Changing a minibinder against shikimate kinase

The target is shikimate kinase from Planctomycetota.

Target sequence: MKVVLIGYRASGKTTVGRLLASCLQWPLLDVDRGIESKCGKTIKEIFEQDGEPYYREIESQVVSEMCGQDRHVIAFGGGTIMREQNQVHAQRDALVVYLQADAKELWRRMQLDPDTEKNRPNLSQDGFKEVVEMLAIREPTYIKCANLTLDATKSSEILAQAIIDVIPSSP

Starting binder sequence: NLEEKMETFAALMKQIRYLAEEAVEAFEEGDEENAEEAVDNIIRVSKNARVLLKRMFEERAKQ

Here is the predicted structure of the unmutated complex.
């Protein structure tokens, strides 16, 4: 079995994932880092130079490889769960956890990240409105795919413990 | 603590309620694949809920 973390950018997937992986003594895999490693470029560069269809193809390959691993914590990118083939891989023998926050909180967190422009594709001129619109598009899929939806405004310690509490063979 | 586990258990029950509504709606629309998927997801969530429920009763017994 594995744990898959889903949610919008800045929902805390990597931070919670790191703590959870440490508690379980499982490796942490990050889909975005896997994509960058496979291409030798940042996500921003891949989008700008190669385009979204290419990015999504590489993403699906990385998901297939990572989701084949047992006893792993896997952090998805914000759009990764949106493709059905990635949903199938994520849900097989897994606990899928949605880290939920409203658009206002996500936007606040994105503004505090010093690498926001470096890690973000070129998008519309109204960043908050974009978060609102993209979350509205994506959140139904996050909710549908998840076993467990958690309030991302809680501490990462509380979130990691909530996940551990529902795993049948957790140490 | 037990209070935190109760919050997690409530979240799992909320997910099951959502999936039950999805299953009924999908069936009414003739969407057999989505109806079956919703039921399969209820089964997965229920397994997580059973694990937590056992731990909640163990925690209560210590009090």
């Amino acid at each position: 079995m594995k744990v898959v973390l889903i949610g919008y950018r800045a929902s805390g997937k990597t931070t919670v994932g790191r703590l959870l992986a440490s508690c379980l003594q499982w490796p942490l895999l990050d889909v975005d880092r896997g994509i960058e490693s496979k291409c030798g470029k940042t996500i921003k560069e891949i989008f700008e130079q190669d385009g979204e269809p290419y990015y999504r193809e590489i993403e699906s390959q990385v998901v297939s490889e990572m989701c084949g691993q047992d006893r792993h914590v896997i952090a998805f990118g914000g759009g990764t769960i949106m493709r059905e083939q990635n949903q199938v891989h994520a849900q097989r023998d897994a606990l899928v956890v949605y880290l939920q926050a409203d658009a206002k909180e996500l936007w606040r967190r994105m503004q505090l990240d010093p690498d926001t422009e470096k890690n973000r594709p070129n998008l519309s001129q109204d960043g908050f409105k974009e978060v609102v619109e993209m979350l509205a598009i994506r959140e139904p899929t996050y909710i549908k795919c998840a076993n467990l939806t958690l309030d991302a405004t809680k501490s990462s310690e509380i979130l990691a413990q909530a996940i551990i509490d529902v795993i049948p063979s957790s140490p | 603590n037990l209070e935190e586990k109760m919050e997690t258990f409530a979240a799992l029950m909320k997910q099951i309620r959502y999936l039950a509504e999805e299953a009924v709606e999908a069936f009414e629309e003739g969407d057999e694949e989505n109806a079956e998927e919703a039921v399969d997801n209820i089964i997965r969530v229920s397994k997580n809920a059973r694990v937590l429920l056992k731990r909640m009763f163990e925690e209560r017994a210590k009090q």

Nothing here is measured experimentally; all structures and binding effects are computational predictions.

Problem: N41, on the binder's second helix, only grazes target Q91 and K144. What does the change N41T do?

Solution: Predicted affinity is much lower, and the starting design remains the parent sequence, the best so far and the basis for each new round. T41 rests against target K144 and hydrogen bonds to its backbone, while binder Q15 and N34 gain bonds to target T149 and K144, respectively. However, binder T8 leaves target L148, and binder N48 loses its hydrogen bonds to target N147 and V166. The short, branched threonine may shift the binder's seating, costing more than it gains.

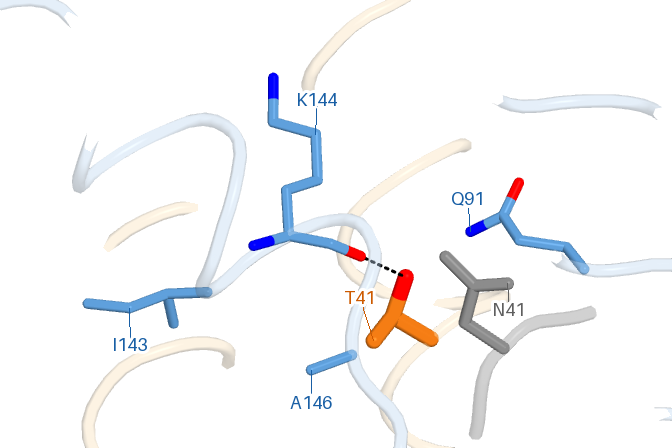
N41T beside target Q91, I143, K144 and A146, with the old side chain gray, the new one orange and target residues blue. Throughout, dashed lines are the polar contacts of just the one model drawn; the text counts only contacts that most of the models share.

Problem: Y18, on the binder's first helix, lies against target I143 and K144. How does Y18F, which removes its hydroxyl, compare?

Solution: The calculation has no real preference, so Y18 stays. F18 touches the same residues, suggesting that the ring makes this contact without help from the hydroxyl.

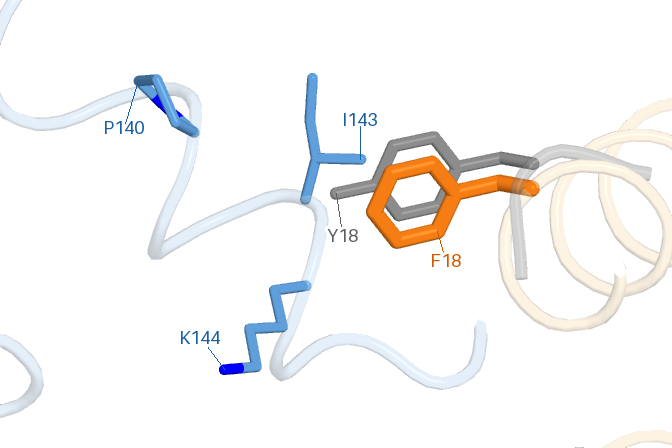
Y18F beside target P140, I143 and K144.

Problem: Binder K5 forms a salt bridge with target D165, binder N48 hydrogen bonds to target N147 and the V166 backbone, and binder L52 covers target D165 and V166. What follows from K5Y, N48V and L52N together?

Solution: The variant is strongly disfavored by the calculation and is dropped. It cannot be placed reliably on the target, so its contacts are unknown. Losing a charge pair and making a nonpolar contact polar are plausible costs, but this round cannot separate the changes.

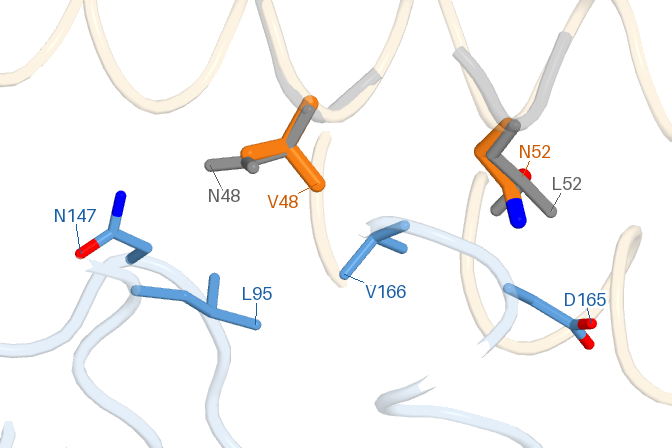
N48V and L52N laid onto the parent's pose, with target L95, N147, D165 and V166.

Problem: What if binder N41, with its faint contacts to target Q91 and K144, receives a ring through N41H?

Solution: Predicted affinity is higher, and N41H enters the parent sequence. H41 hydrogen bonds to the backbone of target K144 and A146 and sits against C145. Its flat, polar ring probably reaches this stretch of backbone without the disruption that accompanies threonine.

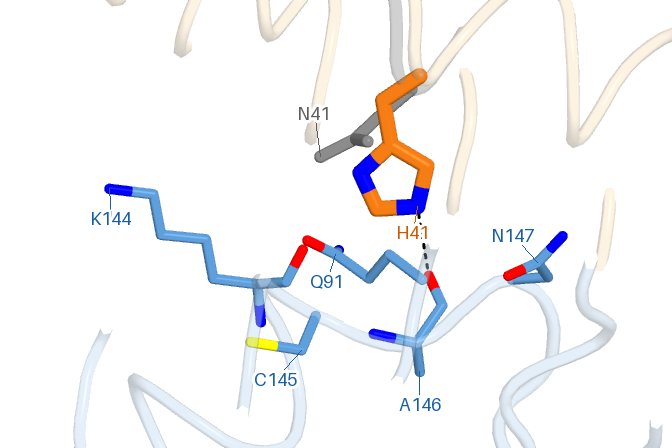
N41H with target Q91, K144, C145, A146 and N147.

Problem: Binder E7, on the first helix, forms a salt bridge with target K154. Does shortening it through E7D matter?

Solution: The two are about level by the score, and E7 is retained. D7 keeps the salt bridge, and binder E4 settles against target I158. The flexible lysine can apparently meet either acid.

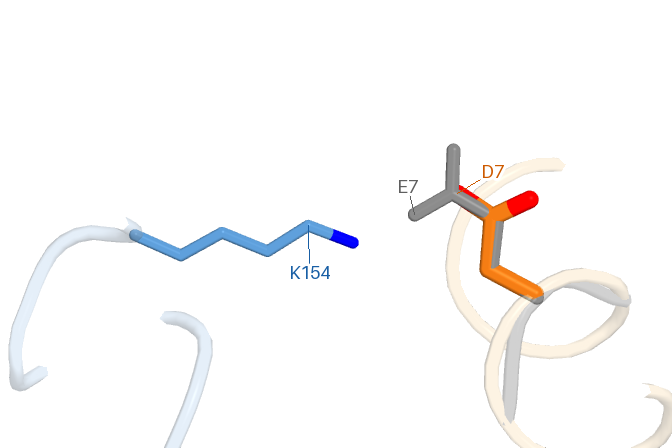
E7D beside target K154.

Problem: Binder R55, late in the second helix, leans on target D165 and hydrogen bonds to the target backbone at I164, D165, I167 and S170. How does R55Y fare?

Solution: It is far inferior by the score, so R55 stays. Y55 still touches target D165 but makes none of those bonds, and binder K5 loses its packing against D165. Arginine likely suits the end of this target helix because it can donate hydrogen bonds to several exposed carbonyls at once, which tyrosine cannot.

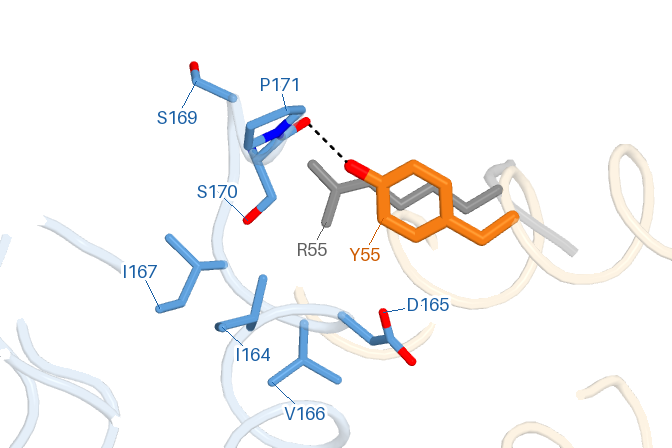
R55Y with target I164, D165, V166, I167 and S170.

Problem: Binder L12 contacts target L148, binder L52 covers target D165 and V166, and binder R55 holds the nearby target backbone. What do L12Y, L52A and R55S do in combination?

Solution: The calculation heavily disfavors them, leaving the parent sequence as it is. No dependable bound arrangement emerges. Serine is probably too short to replace arginine's bonds, though crowding at position 12 or lost packing at 52 could also contribute.

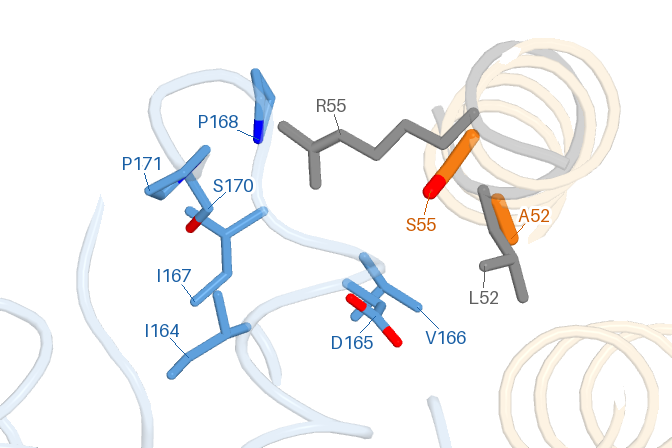
R55S and L52A laid onto the parent's pose, with target I164, D165, V166, I167 and P168.

Problem: Binder N48 hydrogen bonds to target N147 and touches V166. What is the effect of the nonpolar replacement N48L?

Solution: Predicted affinity is about the same, and the change is not kept. L48 lies against target L95, N147 and V166, while binder H41 picks up a hydrogen bond to N147. These gains may roughly repay the loss of asparagine's bond.

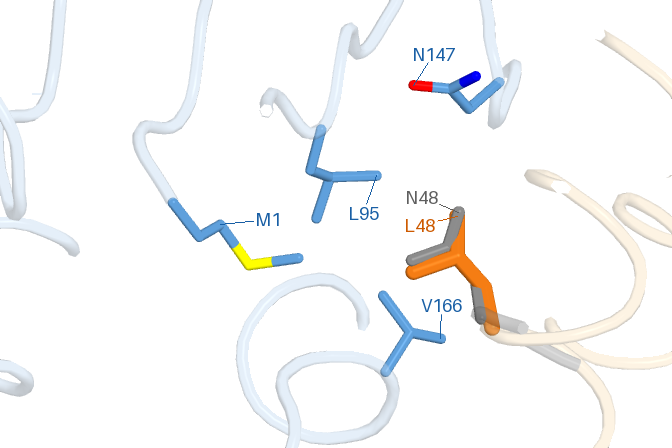
N48L with target M1, L95, N147 and V166.

Problem: Binder V45, midway along the second helix, rests on N147 in a target loop. What happens with V45H?

Solution: Predicted affinity is far lower, and V45 remains. The variant has no trustworthy placement from which to read contacts. One reasonable inference is that the ring is too large for the space against this loop.

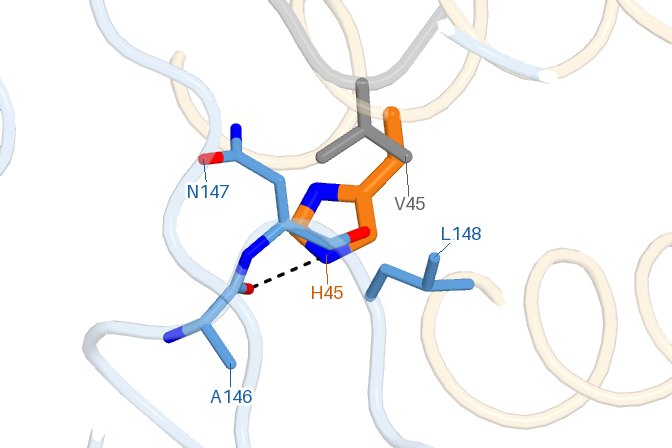
V45H with target A146, N147 and L148.

Problem: Binder N34, early in the second helix, has no lasting contact with the target. Does adding a negative charge through N34D make a difference?

Solution: The calculation is essentially indifferent, and the parent sequence stands. D34 also finds no steady partner, which probably explains the result.

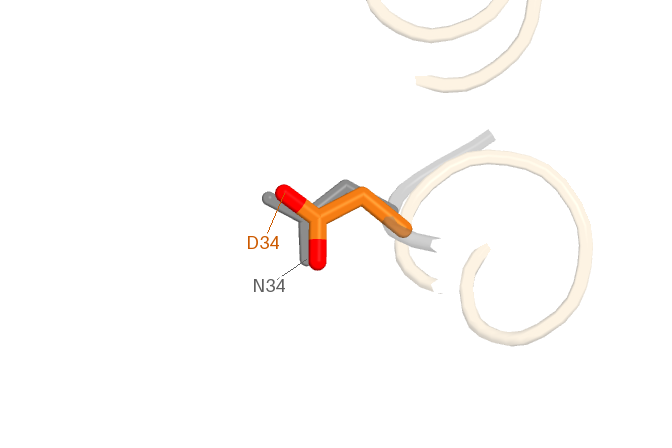
N34D, with no target residue near enough to draw.

Problem: Binder R44 just brushes target Q91 and N147. How does the shorter, neutral side chain of R44N compare?

Solution: By the score it is roughly equal, and R44 stays. N44 has only a faint contact with target N147. Unlike binder R55, this arginine seems to contribute little.

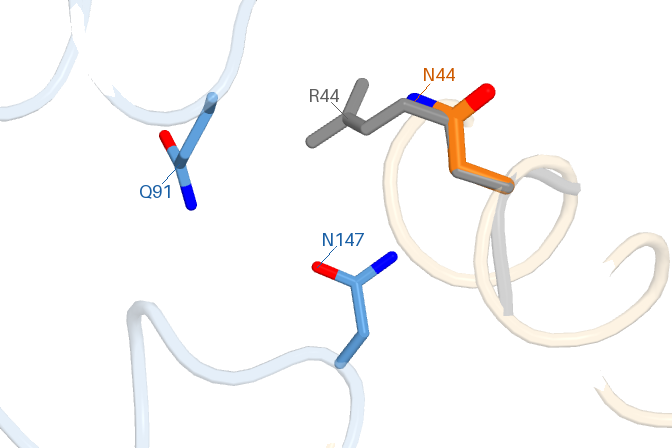
R44N beside target Q91 and N147.

Problem: Binder E4 and E37 lightly touch target I158 and Q91, respectively, while binder N48 meets target N147 and V166. What comes of E4L, E37R and N48F together?

Solution: The combination is favored by the calculation, and all three changes join the parent sequence. L4 nestles against target I158 and Q161, and R37 forms a salt bridge with target E84. F48 spreads over target M1, A94, L95, N147 and V166, and binder H41 gains a hydrogen bond to N147. Phenylalanine may fill this mostly nonpolar patch more fully than leucine does, but the benefit could equally come from the other changes.

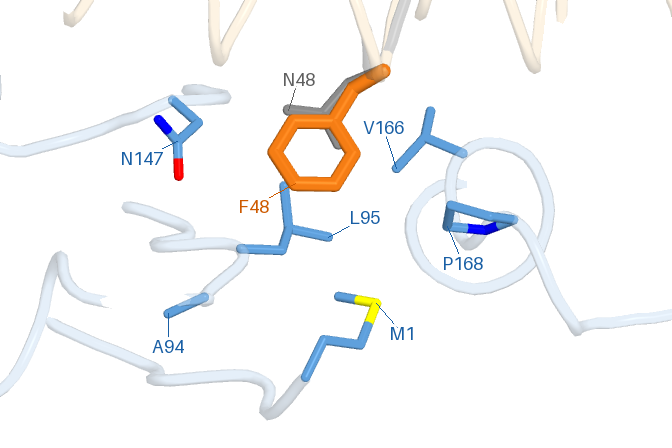
N48F with target M1, A94, L95, N147, V166 and P168.

Problem: Binder N34 still lacks a steady target partner. What does N34D do now that binder R37 sits a helical turn away?

Solution: Predicted affinity hardly moves, so N34 is retained. D34 stays out of steady contact. Binder F48 gains a contact with target P168 while binder R55 loses its bond to that residue's backbone, apparently with little net effect.

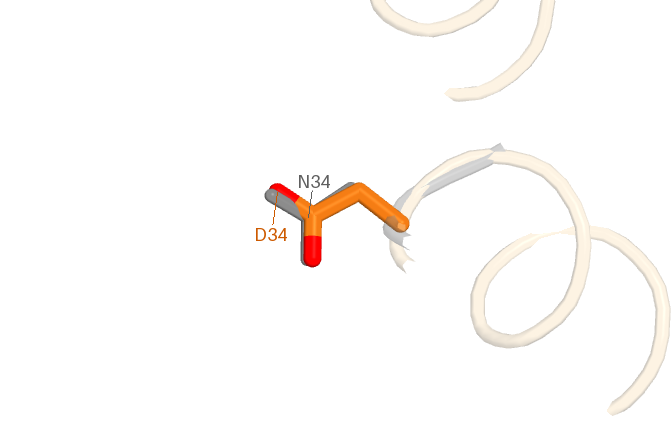
N34D, with no target residue within drawing range.

Problem: Binder Q15, on the first helix, hydrogen bonds to the backbone of target I143 and A146 and touches N147. How does Q15Y fare?

Solution: The variant is much inferior by the score and is discarded. Y15 bonds to the target backbone at I143, K144 and A146 and presses on I143, A146 and N147, so its own contacts do not explain the result. Elsewhere, binder Y18, F48 and R55 lose contacts with target K144, A94 and P168, respectively, and binder R37 comes near the like charge of target K144. The bulky ring may push the rest of the interface out of register.

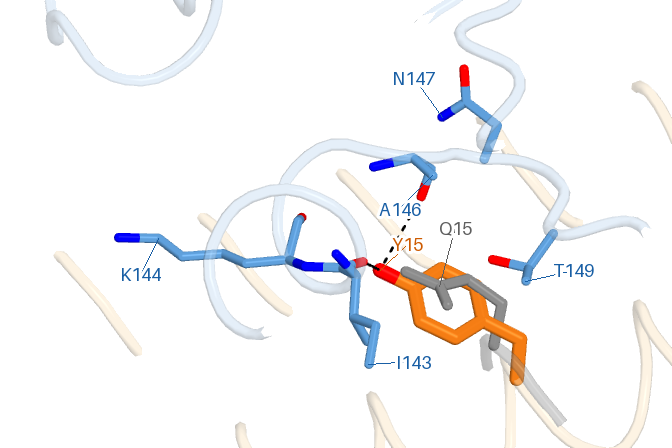
Q15Y with target I143, K144, A146, N147 and T149.

Problem: Binder E33 and N34 make no persistent target contacts, and binder V45 rests on target N147. What is the result of E33K, N34D and V45T?

Solution: The set is neither favored nor disfavored by the calculation and is not carried forward. K33 and D34 form salt bridges with target E84 and K144, respectively, and T45 adds a hydrogen bond to target N147 while still resting on it. Binder Q15 and H41 also gain contacts. The new polar interactions may only repay the cost of displacing water. Threonine, close to valine in size, seems to fit where histidine does not.

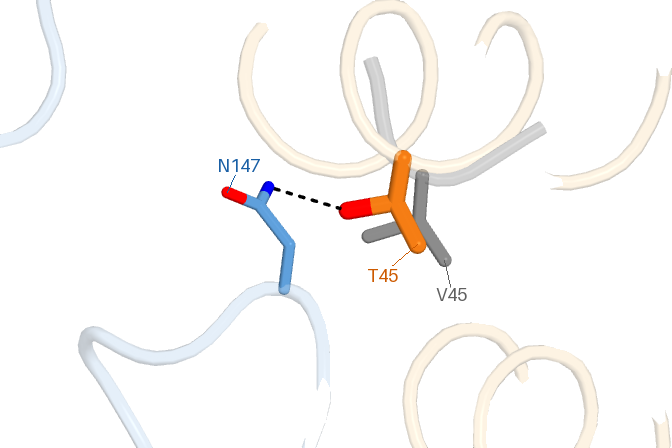
V45T beside target N147.

Problem: Binder L19 grazes target K144, binder E29 has no regular target partner, and binder R44 skims target Q91 and N147. What do L19N, E29R and R44T bring?

Solution: Predicted affinity is similar, and the parent sequence is unchanged. N19 and R29 hold no steady contact, and T44 only brushes target A94 and N147. Among other shifts, binder H41 trades its bonds to target A146 and N147 for one to Q91. The changed positions appear to be peripheral.

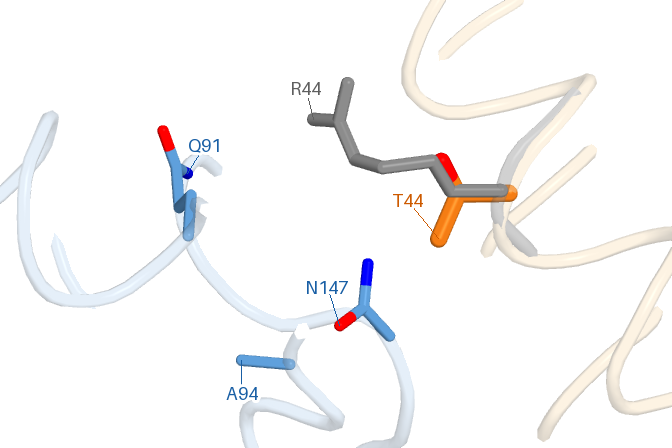
R44T with target Q91, A94 and N147.

Problem: Binder E29 lies at the end of the first helix, without a steady target contact. What does the charge reversal E29R do alone?

Solution: It roughly ties with the parent sequence by the score and is not adopted. R29 does not engage the target either. Binder R55 loses its bond to the target P168 backbone, suggesting again that this particular bond is dispensable.

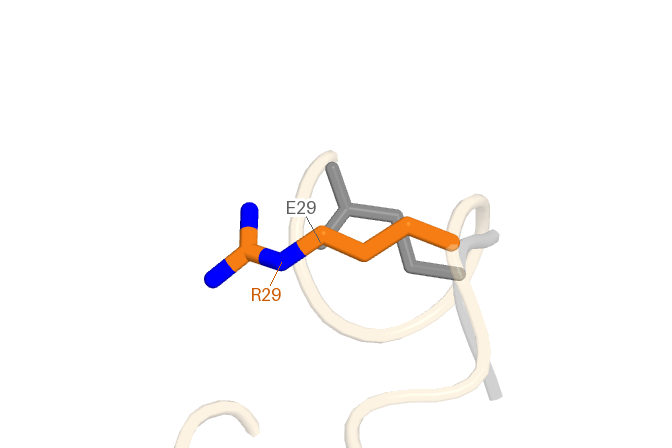
E29R, with no target residue close enough to show.

The best design overall carries E4L, E37R, N41H and N48F. Its predicted affinity is much higher than that of the starting binder, and its interface is modelled with confidence.

Final binder sequence: NLELKMETFAALMKQIRYLAEEAVEAFEEGDEENAERAVDHIIRVSKFARVLLKRMFEERAKQ

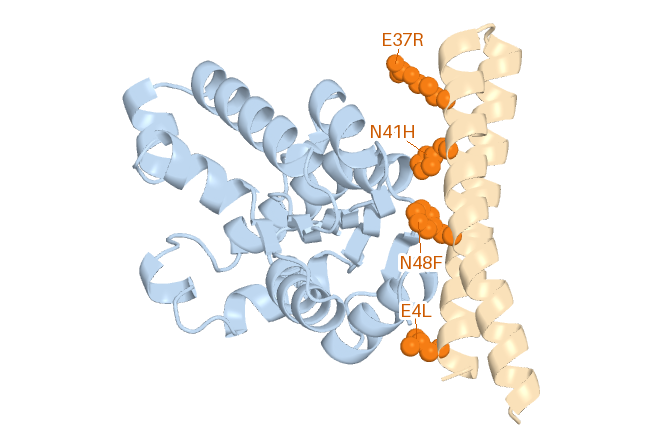
The whole final complex, with the target pale blue, the binder pale orange and side chains that differ from the start as orange spheres.

The predictions favor a binder that hydrogen bonds to two stretches of target backbone. Around target I143 to A146, they prefer glutamine over tyrosine at binder position 15 and histidine at 41, the only change that raises predicted affinity when tried alone. Around target I164 to I167, they prefer arginine at binder position 55.

Nonpolar packing surrounds these bonds in the favored design. Binder T8 and L12 cover target L148, an aromatic ring at binder 18 meets target I143 and K144, and a small side chain at binder 45 fits against target N147. Binder V51 and L52 gather around target V166, and binder K5 and E7 pair with target D165 and K154. Binder L4, R37 and F48 are favored as a group, adding packing near target I158, a charge pair with target E84 and coverage of the patch around target L95.

The calculations argue against bulky rings at binder positions 15 and 45, threonine at 41, replacing R55, and the combinations that strip L52 along with other interface residues. Changes tried at binder positions 19, 29, 33, 34 and 44 make little predicted difference, and extra contacts at one site are poor evidence of progress when others are lost elsewhere.